Shaping an antibody against a DUF3630 family protein

Our target is a DUF3630 family protein, or possibly one domain of it. The site combines a helical face with neighbouring strand and loop residues, many near the start of the chain.

Here is the target: MHFGLERYQLAPCSVVLSLSEFDFDRFPQWGEVLLAQLPATLIEAQLDGDLHSWLIDFEDCRLLLKAEHYSEAVWLEPIDPVQSQAVMDYLAQLFERGFHLVV

And here is the starting antibody Fv: VH: EVQLVESGGGLVKPGGSLRLSCAASGFTDSVSLDHWVRQAPGKGLEWVSSINSFDGSTYYADSVKGRFTISRDNSGNSLFLQMNSLRVEDTAVYYCARTDRIEDGNEVYRAIINWGQGTLVTVSS VL: QSVLTQTPSASGTPGQRVTISCSGSRSFSGLRFIYWFQQFPGAAPQLLIYRNDKRHSGVPARFSGSKSDTSASLAISGLRSEDEAHYYCAAWDSSRNAYVFGGGTKVTVL

Modelled complex:
Amino acid sequence: MHFGLERYQLAPCSVVLSLSEFDFDRFPQWGEVLLAQLPATLIEAQLDGDLHSWLIDFEDCRLLLKAEHYSEAVWLEPIDPVQSQAVMDYLAQLFERGFHLVV
Amino acid sequence: EVQLVESGGGLVKPGGSLRLSCAASGFTDSVSLDHWVRQAPGKGLEWVSSINSFDGSTYYADSVKGRFTISRDNSGNSLFLQMNSLRVEDTAVYYCARTDRIEDGNEVYRAIINWGQGTLVTVSS
Amino acid sequence: QSVLTQTPSASGTPGQRVTISCSGSRSFSGLRFIYWFQQFPGAAPQLLIYRNDKRHSGVPARFSGSKSDTSASLAISGLRSEDEAHYYCAAWDSSRNAYVFGGGTKVTVL
Repeated sequence: MHFGLERYQLAPCSVVLSLSEFDFDRFPQWGEVLLAQLPATLIEAQLDGDLHSWLIDFEDCRLLLKAEHYSEAVWLEPIDPVQSQAVMDYLAQLFERGFHLVV
Repeated sequence: EVQLVESGGGLVKPGGSLRLSCAASGFTDSVSLDHWVRQAPGKGLEWVSSINSFDGSTYYADSVKGRFTISRDNSGNSLFLQMNSLRVEDTAVYYCARTDRIEDGNEVYRAIINWGQGTLVTVSS
Repeated sequence: QSVLTQTPSASGTPGQRVTISCSGSRSFSGLRFIYWFQQFPGAAPQLLIYRNDKRHSGVPARFSGSKSDTSASLAISGLRSEDEAHYYCAAWDSSRNAYVFGGGTKVTVL
């Protein structure tokens, strides 16, 4: 599985990912491997119908990792965009270069 | 305005070693890619190496792997290229360059924006 | 083999449109973003175009970039004598974890 960067937008602040393949029902498995490879810590996981929303800690920044079923969208958004700018910049750069996930 | 200044170029015999430095002044971002790009006399640009300021990852052109080492001093805002086992074909002007942040509309991009003046490395018997 | 290939030269008279091409081997469509640099004799390169078609700050509107699945182009409309320089395309090649530069195109103003 391979992640790329779809776009990095300022408002609302988000890093939108592109994926080689998307399986919403297997997101918890993919998400855990992604977090281990970053690395990041899972704080809280929530599933609301067709939306996964994972609160994570990466480099002392609180982020939401989100995956939506019908749009097949995966993205990161910061809790505090100002405090998290360097982390978001790094993540956008990491995924822009291509990020291989071993599942 | 970011300014990049290379130093450490000179004349060296084949098989020798040389260490290039690049000092950055002005604005320094915590997230950047720093690059060495070389240009042999009368030739085009050739990427040599890059280092990521955030995670420390390094990248090398096949022509220099195992011979050149890129590094940086995070506190001193300096970039280095250690060049070992130098060959005549390594003769070039060596530029340091930086990939930096561009905000355009509601999107963020990155590109190589800042370049130093270059330092000449001559490898000759 | 992800070498970016440029024609070595192009020329025009003042006011003409000059187009520079950049193409790759079999993996060009995998290069998502093409950058263009201008280099005057004795000087470091300068960024002209990023993300295929976006002009860097201060670059005149007569410079434009484009990309297809097989090639990229830099166009200079209304050619001026100060546009005489070498022009390079570049990209990050994710399959090789490497930046690649094209061989360069010398633009001559007649």

Every structure and binding change we discuss is computed from predicted interfaces, not measured. Numbering runs sequentially along each chain. Antibody residues carry VH or VL, and unlabelled residues belong to the target.

At the outset, CDR-H3 lies along target Arg7 to Ala11 and reaches Asp89 and Gln93 on the helix. The other VH loops gather around Tyr90, while VL meets Leu5, Glu96 and Arg97. Each round edits the best design so far, which we call the working design.

We begin with VH p.Glu103Ile/VL p.Ser95Arg, probably a worse binder by prediction, so we keep the start. VH Ile103 rests against Leu10 just as the glutamate does, and VL position 95 makes no lasting contact in either form. The contacts leave this loss unexplained.

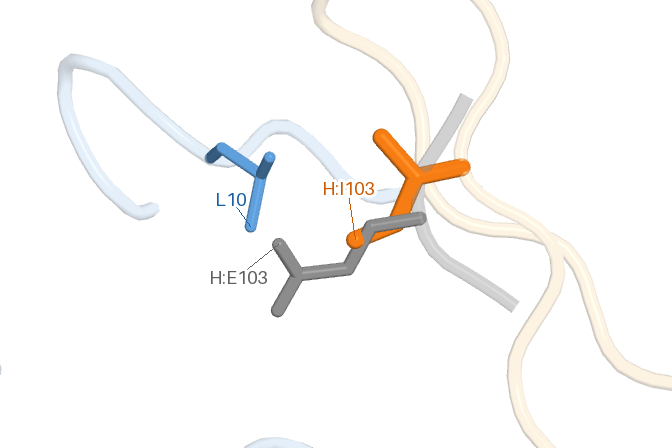
VH p.Glu103Ile beside target Leu10, with the old side chain gray, the new one orange and the target blue. Throughout, dashed lines are the polar contacts of just the one model drawn; the description keeps to bonds found in a majority of the models.

Next, VH p.Phe54Leu/VH p.Asp55Tyr/VH p.Tyr59Asp/VL p.Arg32Lys, modelled with the target, is seemingly a weaker binder and is dropped. VH Asp59 gains a salt bridge to Arg97, and VH Tyr55 reaches Phe58 and Glu59. But VH Leu54 loses touch with Glu59, and hydrogen bonds disappear from VH position 55 to Tyr90 and from VL position 32 to the Leu5 backbone. Those losses may outweigh the gains.

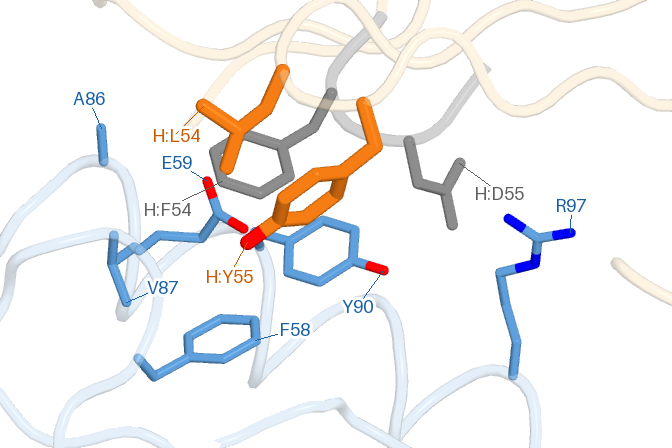
VH p.Asp55Tyr/VH p.Phe54Leu near target Phe58, Glu59 and Tyr90.

The VH p.Asn106Tyr/VH p.Val108Trp variant is predicted to bind far less tightly than the working design. In CDR-H3, VH Asn106 and VH Val108 pair their backbones with Leu10 and Tyr8, much as neighbouring strands do. Bulky rings may disturb that pairing, although the variant has no reliable placement for us to inspect.

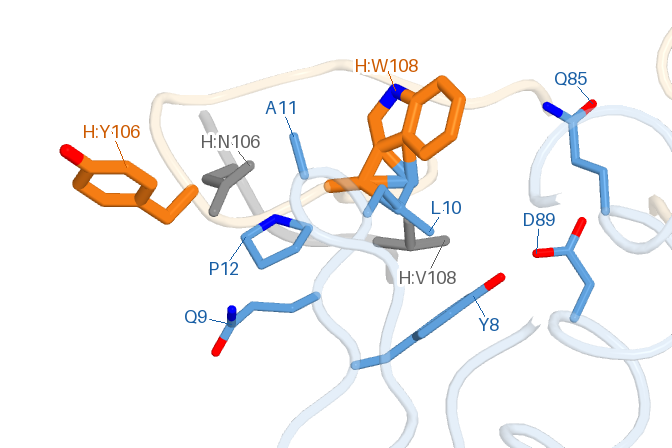
VH p.Asn106Tyr/VH p.Val108Trp alongside target Tyr8, Leu10 and Ala11.

Judged against the working design, VH p.Leu33Ile/VH p.Phe54Leu/VH p.Asn106Asp/VL p.Ser94Phe confers greatly diminished predicted binding. Beforehand, VH Phe54 lies against Glu59 and Tyr90, and VH Asn106 hydrogen-bonds to the Ala11 backbone; the other two residues only graze the helix. Losing the ring or the amide's hydrogen-bond donor could matter, but the new complex is too uncertain to tell.

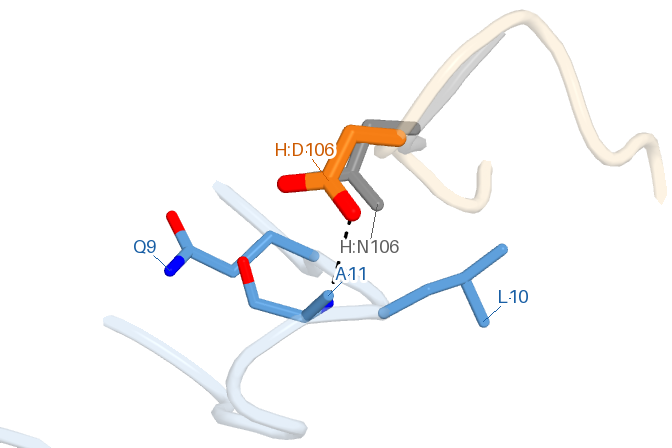
VH p.Asn106Asp beside target Gln9, Leu10 and Ala11.

Now take VH p.Phe54Tyr/VL p.Ser29Asp: probably a better binder, the prediction says, and it becomes our working design. VH Tyr54 keeps the ring against Glu59 and Tyr90, adds a hydrogen bond to Glu59 and reaches Ala86. VL Asp29, like the serine, has no settled partner. Elsewhere, VH Tyr59 stops packing against Arg97, and VL Arg51 loses its salt bridge to Glu96. The hydroxyl is a plausible contributor, but we cannot separate the two edits.

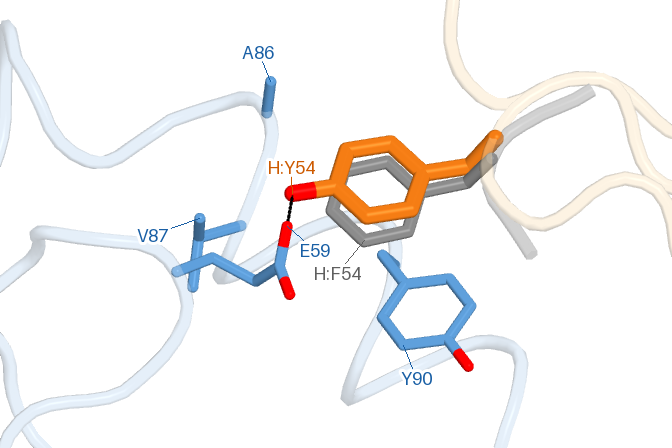
VH p.Phe54Tyr among target Glu59, Ala86, Val87 and Tyr90.

Modelled in complex, VH p.Asn106Trp/VH p.Glu107Leu/VL p.Arg51Gln/VL p.Trp92Tyr seems a much weaker binder. The original VH pair contacts Arg7, Leu10 and Ala11, while VL Arg51 and VL Trp92 hydrogen-bond to the backbones of Glu6 and Arg97. No convincing arrangement emerges afterwards, perhaps because both sides of the site are disturbed together.

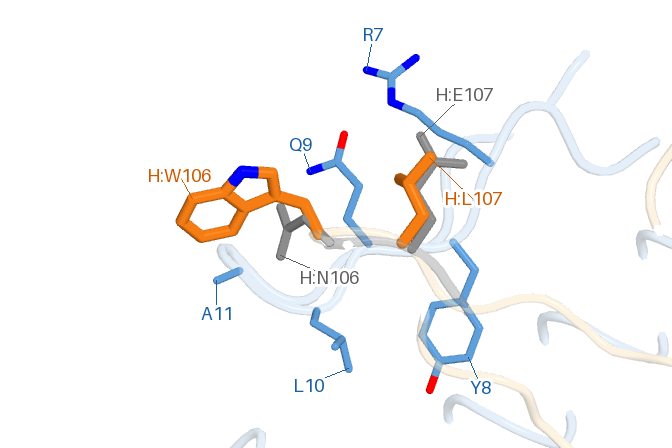
VH p.Asn106Trp/VH p.Glu107Leu along target Arg7 to Ala11.

The single edit VH p.Arg101Pro gives a variant predicted to bind more tightly than the working design, and we carry it forward. The arginine's salt bridge to Asp89 goes, and proline makes no steady contact. However, VH Tyr109 now settles against Leu5, Arg7 and Glu96, and VH Asp29 no longer sits near the like-charged Asp89. VH Tyr59 loses its hydrogen bond to Arg97, and VH Glu103 eases off Leu10. Proline restricts the backbone, so the benefit may come from reshaping CDR-H3.

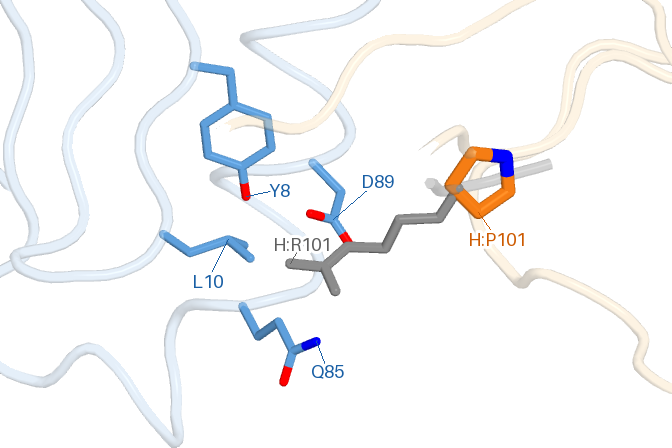
VH p.Arg101Pro near target Tyr8, Leu10, Gln85 and Asp89.

Against this working design, VH p.Tyr109Phe confers sharply diminished binding in the prediction, so the tyrosine stays. Only a hydroxyl is removed, yet the ring loses its hold on Leu5, Arg7 and Glu96. Neighbouring VH Arg110 also loses packing against Asp89 and a backbone hydrogen bond to Glu96. Some contacts return elsewhere, but in this version of the loop the hydroxyl appears to help position both residues.

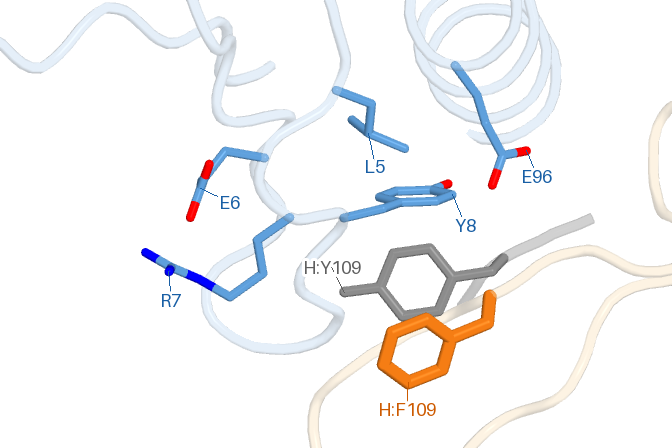
VH p.Tyr109Phe beside target Leu5, Arg7 and Glu96.

Next door, VH p.Arg110Phe is computed to be probably a neutral change, and is not kept. Phenylalanine gives up the Asp89 salt bridge, retains Gln93 and gains the aromatic Tyr8 as a partner. Meanwhile VH Tyr109 loses its packing, VH Glu103 regains Leu10, and VH Tyr54 recovers a lapsed hydrogen bond to Glu59. The exchanges apparently balance.

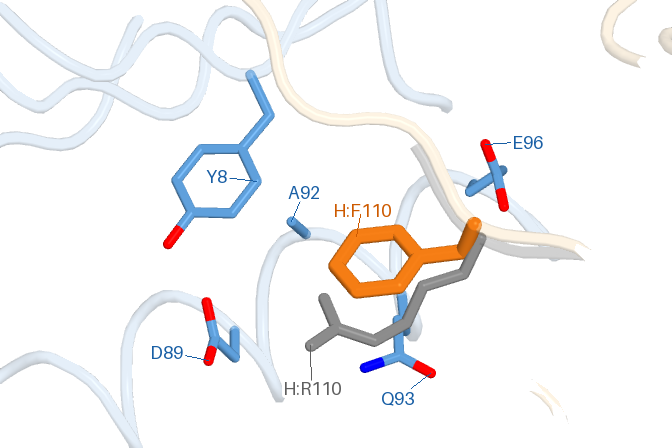
VH p.Arg110Phe among target Tyr8, Asp89, Gln93 and Glu96.

The VH p.Ser32Leu/VH p.Asn52Leu/VH p.Tyr54Val/VH p.Tyr109Arg variant, modelled with the target, looks far weaker. Two small polar residues that brush the helix around Gln93 become leucines, and we remove the rings facing Tyr90 and Arg7. Crowding and lost packing are both possible, though the new contacts cannot be trusted.

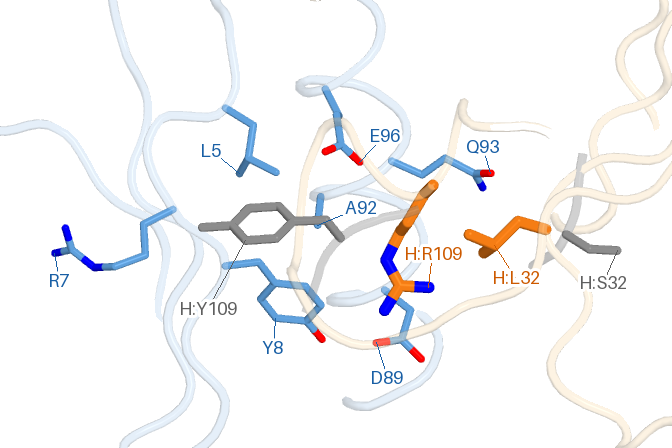
VH p.Tyr109Arg/VH p.Ser32Leu laid onto the earlier design's pose, near target Leu5, Arg7, Gln93 and Glu96.

With VH p.Tyr54Asn/VH p.Asn106Ser/VH p.Tyr109Arg/VL p.Leu31Arg, the antibody is expected to bind much less tightly than the working design. The same two rings go, the side chain beside Ala11 shortens, and a charge replaces VL Leu31, which nestles against His2, Phe3, Gly4, Ser18 and Ser20. The variant finds no dependable position, and we cannot single out a cause.

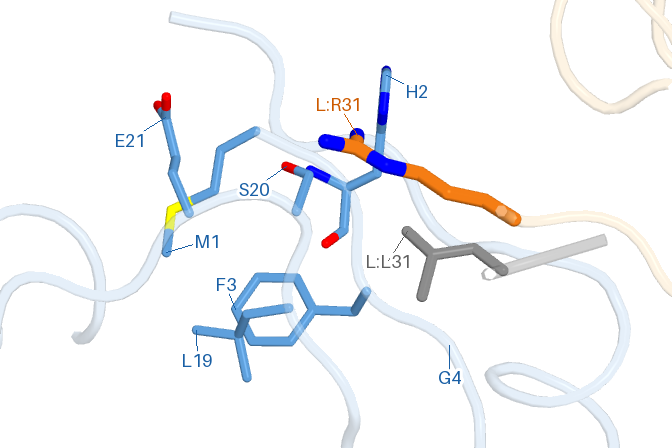
VL p.Leu31Arg overlaid on the earlier design's pose, near target His2, Phe3, Gly4 and Ser20.

Judged against the working design, VH p.Tyr54Phe/VH p.Arg110Phe/VL p.Phe33Tyr/VL p.His56Tyr confers essentially no change in predicted binding, so we leave it. VH Phe54 keeps the tyrosine's partners and adds Val87. VH Phe110 trades a salt bridge for contact with Tyr8, and VH Tyr109 again disengages. VL Tyr33 adds a hydrogen bond to the Leu5 backbone, while VL position 56 stays without a partner. An extra hydrogen bond, we see, need not bring a net gain.

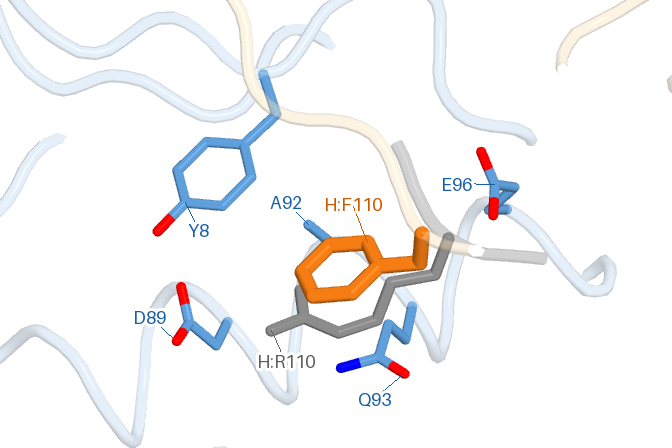
VH p.Arg110Phe with target Tyr8, Asp89, Ala92 and Gln93.

Then comes VH p.Ser30Gln/VH p.Thr99Arg/VH p.Arg110Leu/VL p.Leu31Phe, by prediction probably a far worse binder. VH Ser30 and VH Thr99 only skim Ala86 and Gln93, and both grow, as does VL Leu31 beside Phe3. VH Leu110 can offer neither a salt bridge nor a ring. The complex is poorly defined, so crowding is only a guess.

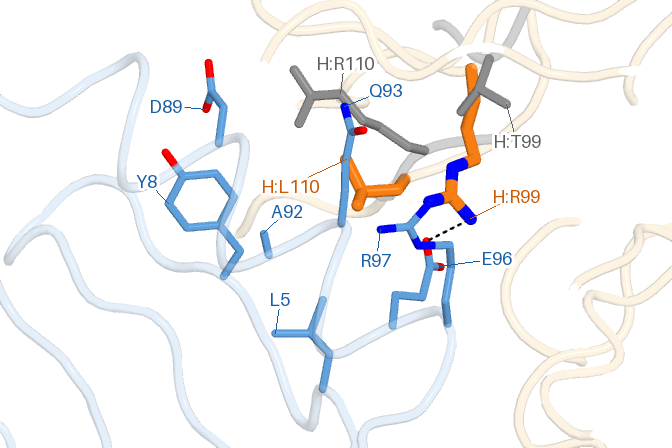
VH p.Arg110Leu/VH p.Thr99Arg near target Tyr8, Asp89, Gln93 and Glu96.

Modelled with the target, VH p.Tyr54Asp/VH p.Tyr109Leu is seemingly a much weaker binder. Aspartate would put a negative charge near Glu59, where a ring has been resting, and leucine replaces the tyrosine against Leu5, Arg7 and Glu96. Repulsion and lost packing are reasonable suspects, but there is no secure structure to check.

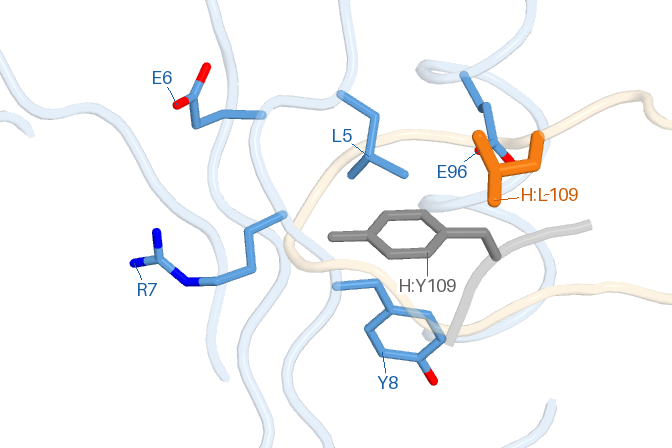
VH p.Tyr109Leu placed on the earlier design's pose, beside target Leu5, Arg7 and Glu96.

The VH p.Glu103Ala/VH p.Glu107Asp variant is predicted to bind far less tightly than the working design. VH Glu103 scarcely reaches Leu10 at this stage, while VH Glu107 lies against Arg7. Aspartate keeps the charge but is a carbon shorter, so reach may matter, or alanine may alter the loop. With no clear placement, both readings remain open.

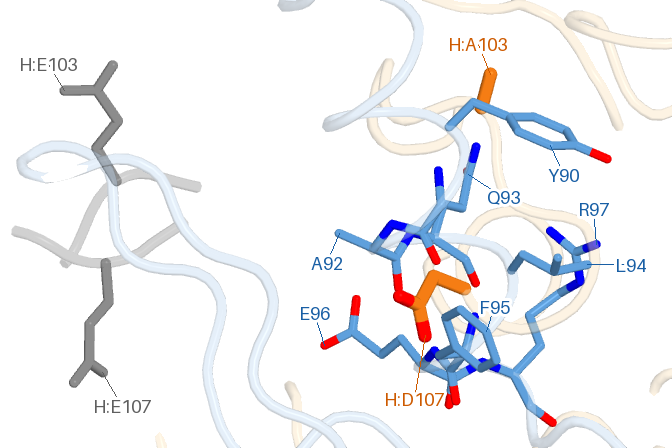
VH p.Glu103Ala/VH p.Glu107Asp laid onto the earlier design's pose, with target Tyr90 to Arg97.

Relative to the working design, VL p.Asn97Asp confers no appreciable change in computed binding and is not adopted. This CDR-L3 position has no persistent target contact before or after, which fits the result.

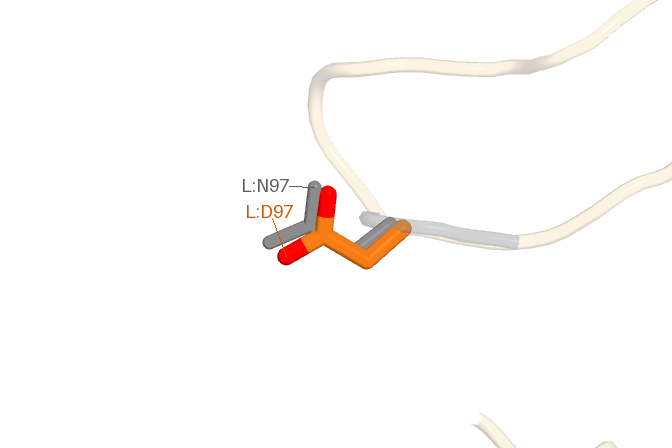
VL p.Asn97Asp, with no target residue near enough to draw.

For VH p.Val31Tyr/VH p.Tyr54Phe, the prediction is probably a much worse binder. In CDR-H1, VH Val31 fits against Ala86, Asp89 and Tyr90, with a backbone hydrogen bond to Gln93. Tyrosine loses Ala86 and that bond, VH Phe54 also loses Ala86, and VH Asp55 stops packing against Tyr90. Since earlier designs tolerate VH Phe54, suspicion falls on the bulk of VH Tyr31.

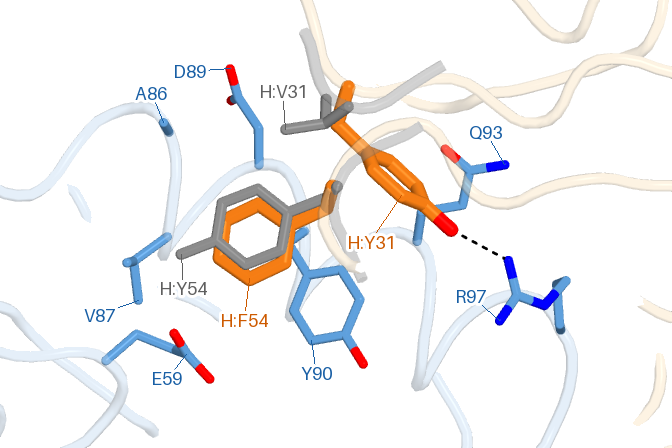
VH p.Val31Tyr/VH p.Tyr54Phe near target Glu59, Ala86, Tyr90 and Gln93.

The VH p.Tyr54Phe/VH p.Pro101Lys/VH p.Tyr109Phe/VH p.Arg110Phe variant, modelled in complex, is seemingly a stronger binder and becomes the working design. VH Phe110 lies against Tyr8, Asp89 and Gln93, while VH Lys101 takes over the salt bridge to Asp89. VH Phe54 exchanges Ala86 for Val87, and VH Glu103 regains Leu10. VL Arg32 picks up the Leu5 backbone and a salt bridge to Glu6 as VL Leu31 releases His2 to Gly4. VH Phe109 again lacks a steady contact, which may matter less beside VH Phe110. The credit belongs to the combination.

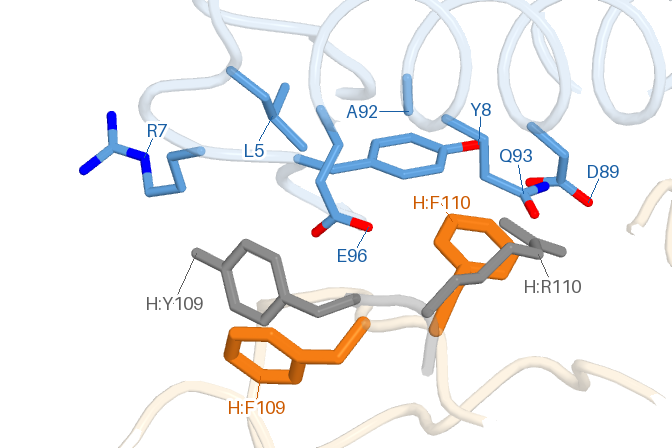
VH p.Tyr109Phe/VH p.Arg110Phe among target Tyr8, Asp89, Gln93 and Glu96.

That is our best design overall, predicted to bind far better than the start. Its net edits are VH p.Arg101Lys/VH p.Tyr109Phe/VH p.Arg110Phe/VL p.Ser29Asp.

Here is its sequence: VH: EVQLVESGGGLVKPGGSLRLSCAASGFTDSVSLDHWVRQAPGKGLEWVSSINSFDGSTYYADSVKGRFTISRDNSGNSLFLQMNSLRVEDTAVYYCARTDKIEDGNEVFFAIINWGQGTLVTVSS VL: QSVLTQTPSASGTPGQRVTISCSGSRSFDGLRFIYWFQQFPGAAPQLLIYRNDKRHSGVPARFSGSKSDTSASLAISGLRSEDEAHYYCAAWDSSRNAYVFGGGTKVTVL

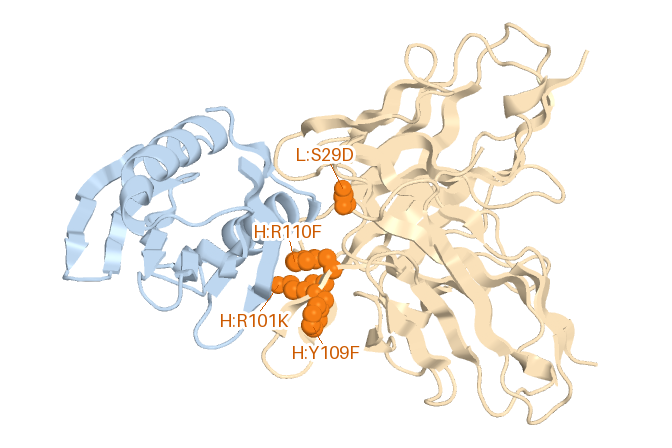
The final complex, with the target pale blue, the binder pale orange and side chains that differ from the start as orange spheres.

So what does this target want? Along its strand, the predictions favor backbone pairing through compact VH Asn106 and VH Val108, with VH Glu107 against Arg7. Around Tyr90, they favor a small hydrophobic residue at VH 31, phenylalanine or tyrosine at VH 54, and a hydrogen-bonding VH Asp55. In the best design, VH Lys101 answers the charge of Asp89 while VH Phe110 spans Tyr8 and Gln93. VL Arg32 and VL Arg51 pair with Glu6 and Glu96, and VL Phe33 and VL Trp92 cover Glu96 and Arg97.

The predictions discourage large rings at VH 31, 106 and 108, and non-aromatic residues at VH 54, though that evidence comes from grouped edits. They also discourage removing the VH Tyr109 hydroxyl while VH Pro101 and VH Arg110 are present. That same edit belongs to the best design, so what they favor in CDR-H3 is a set of side chains chosen together.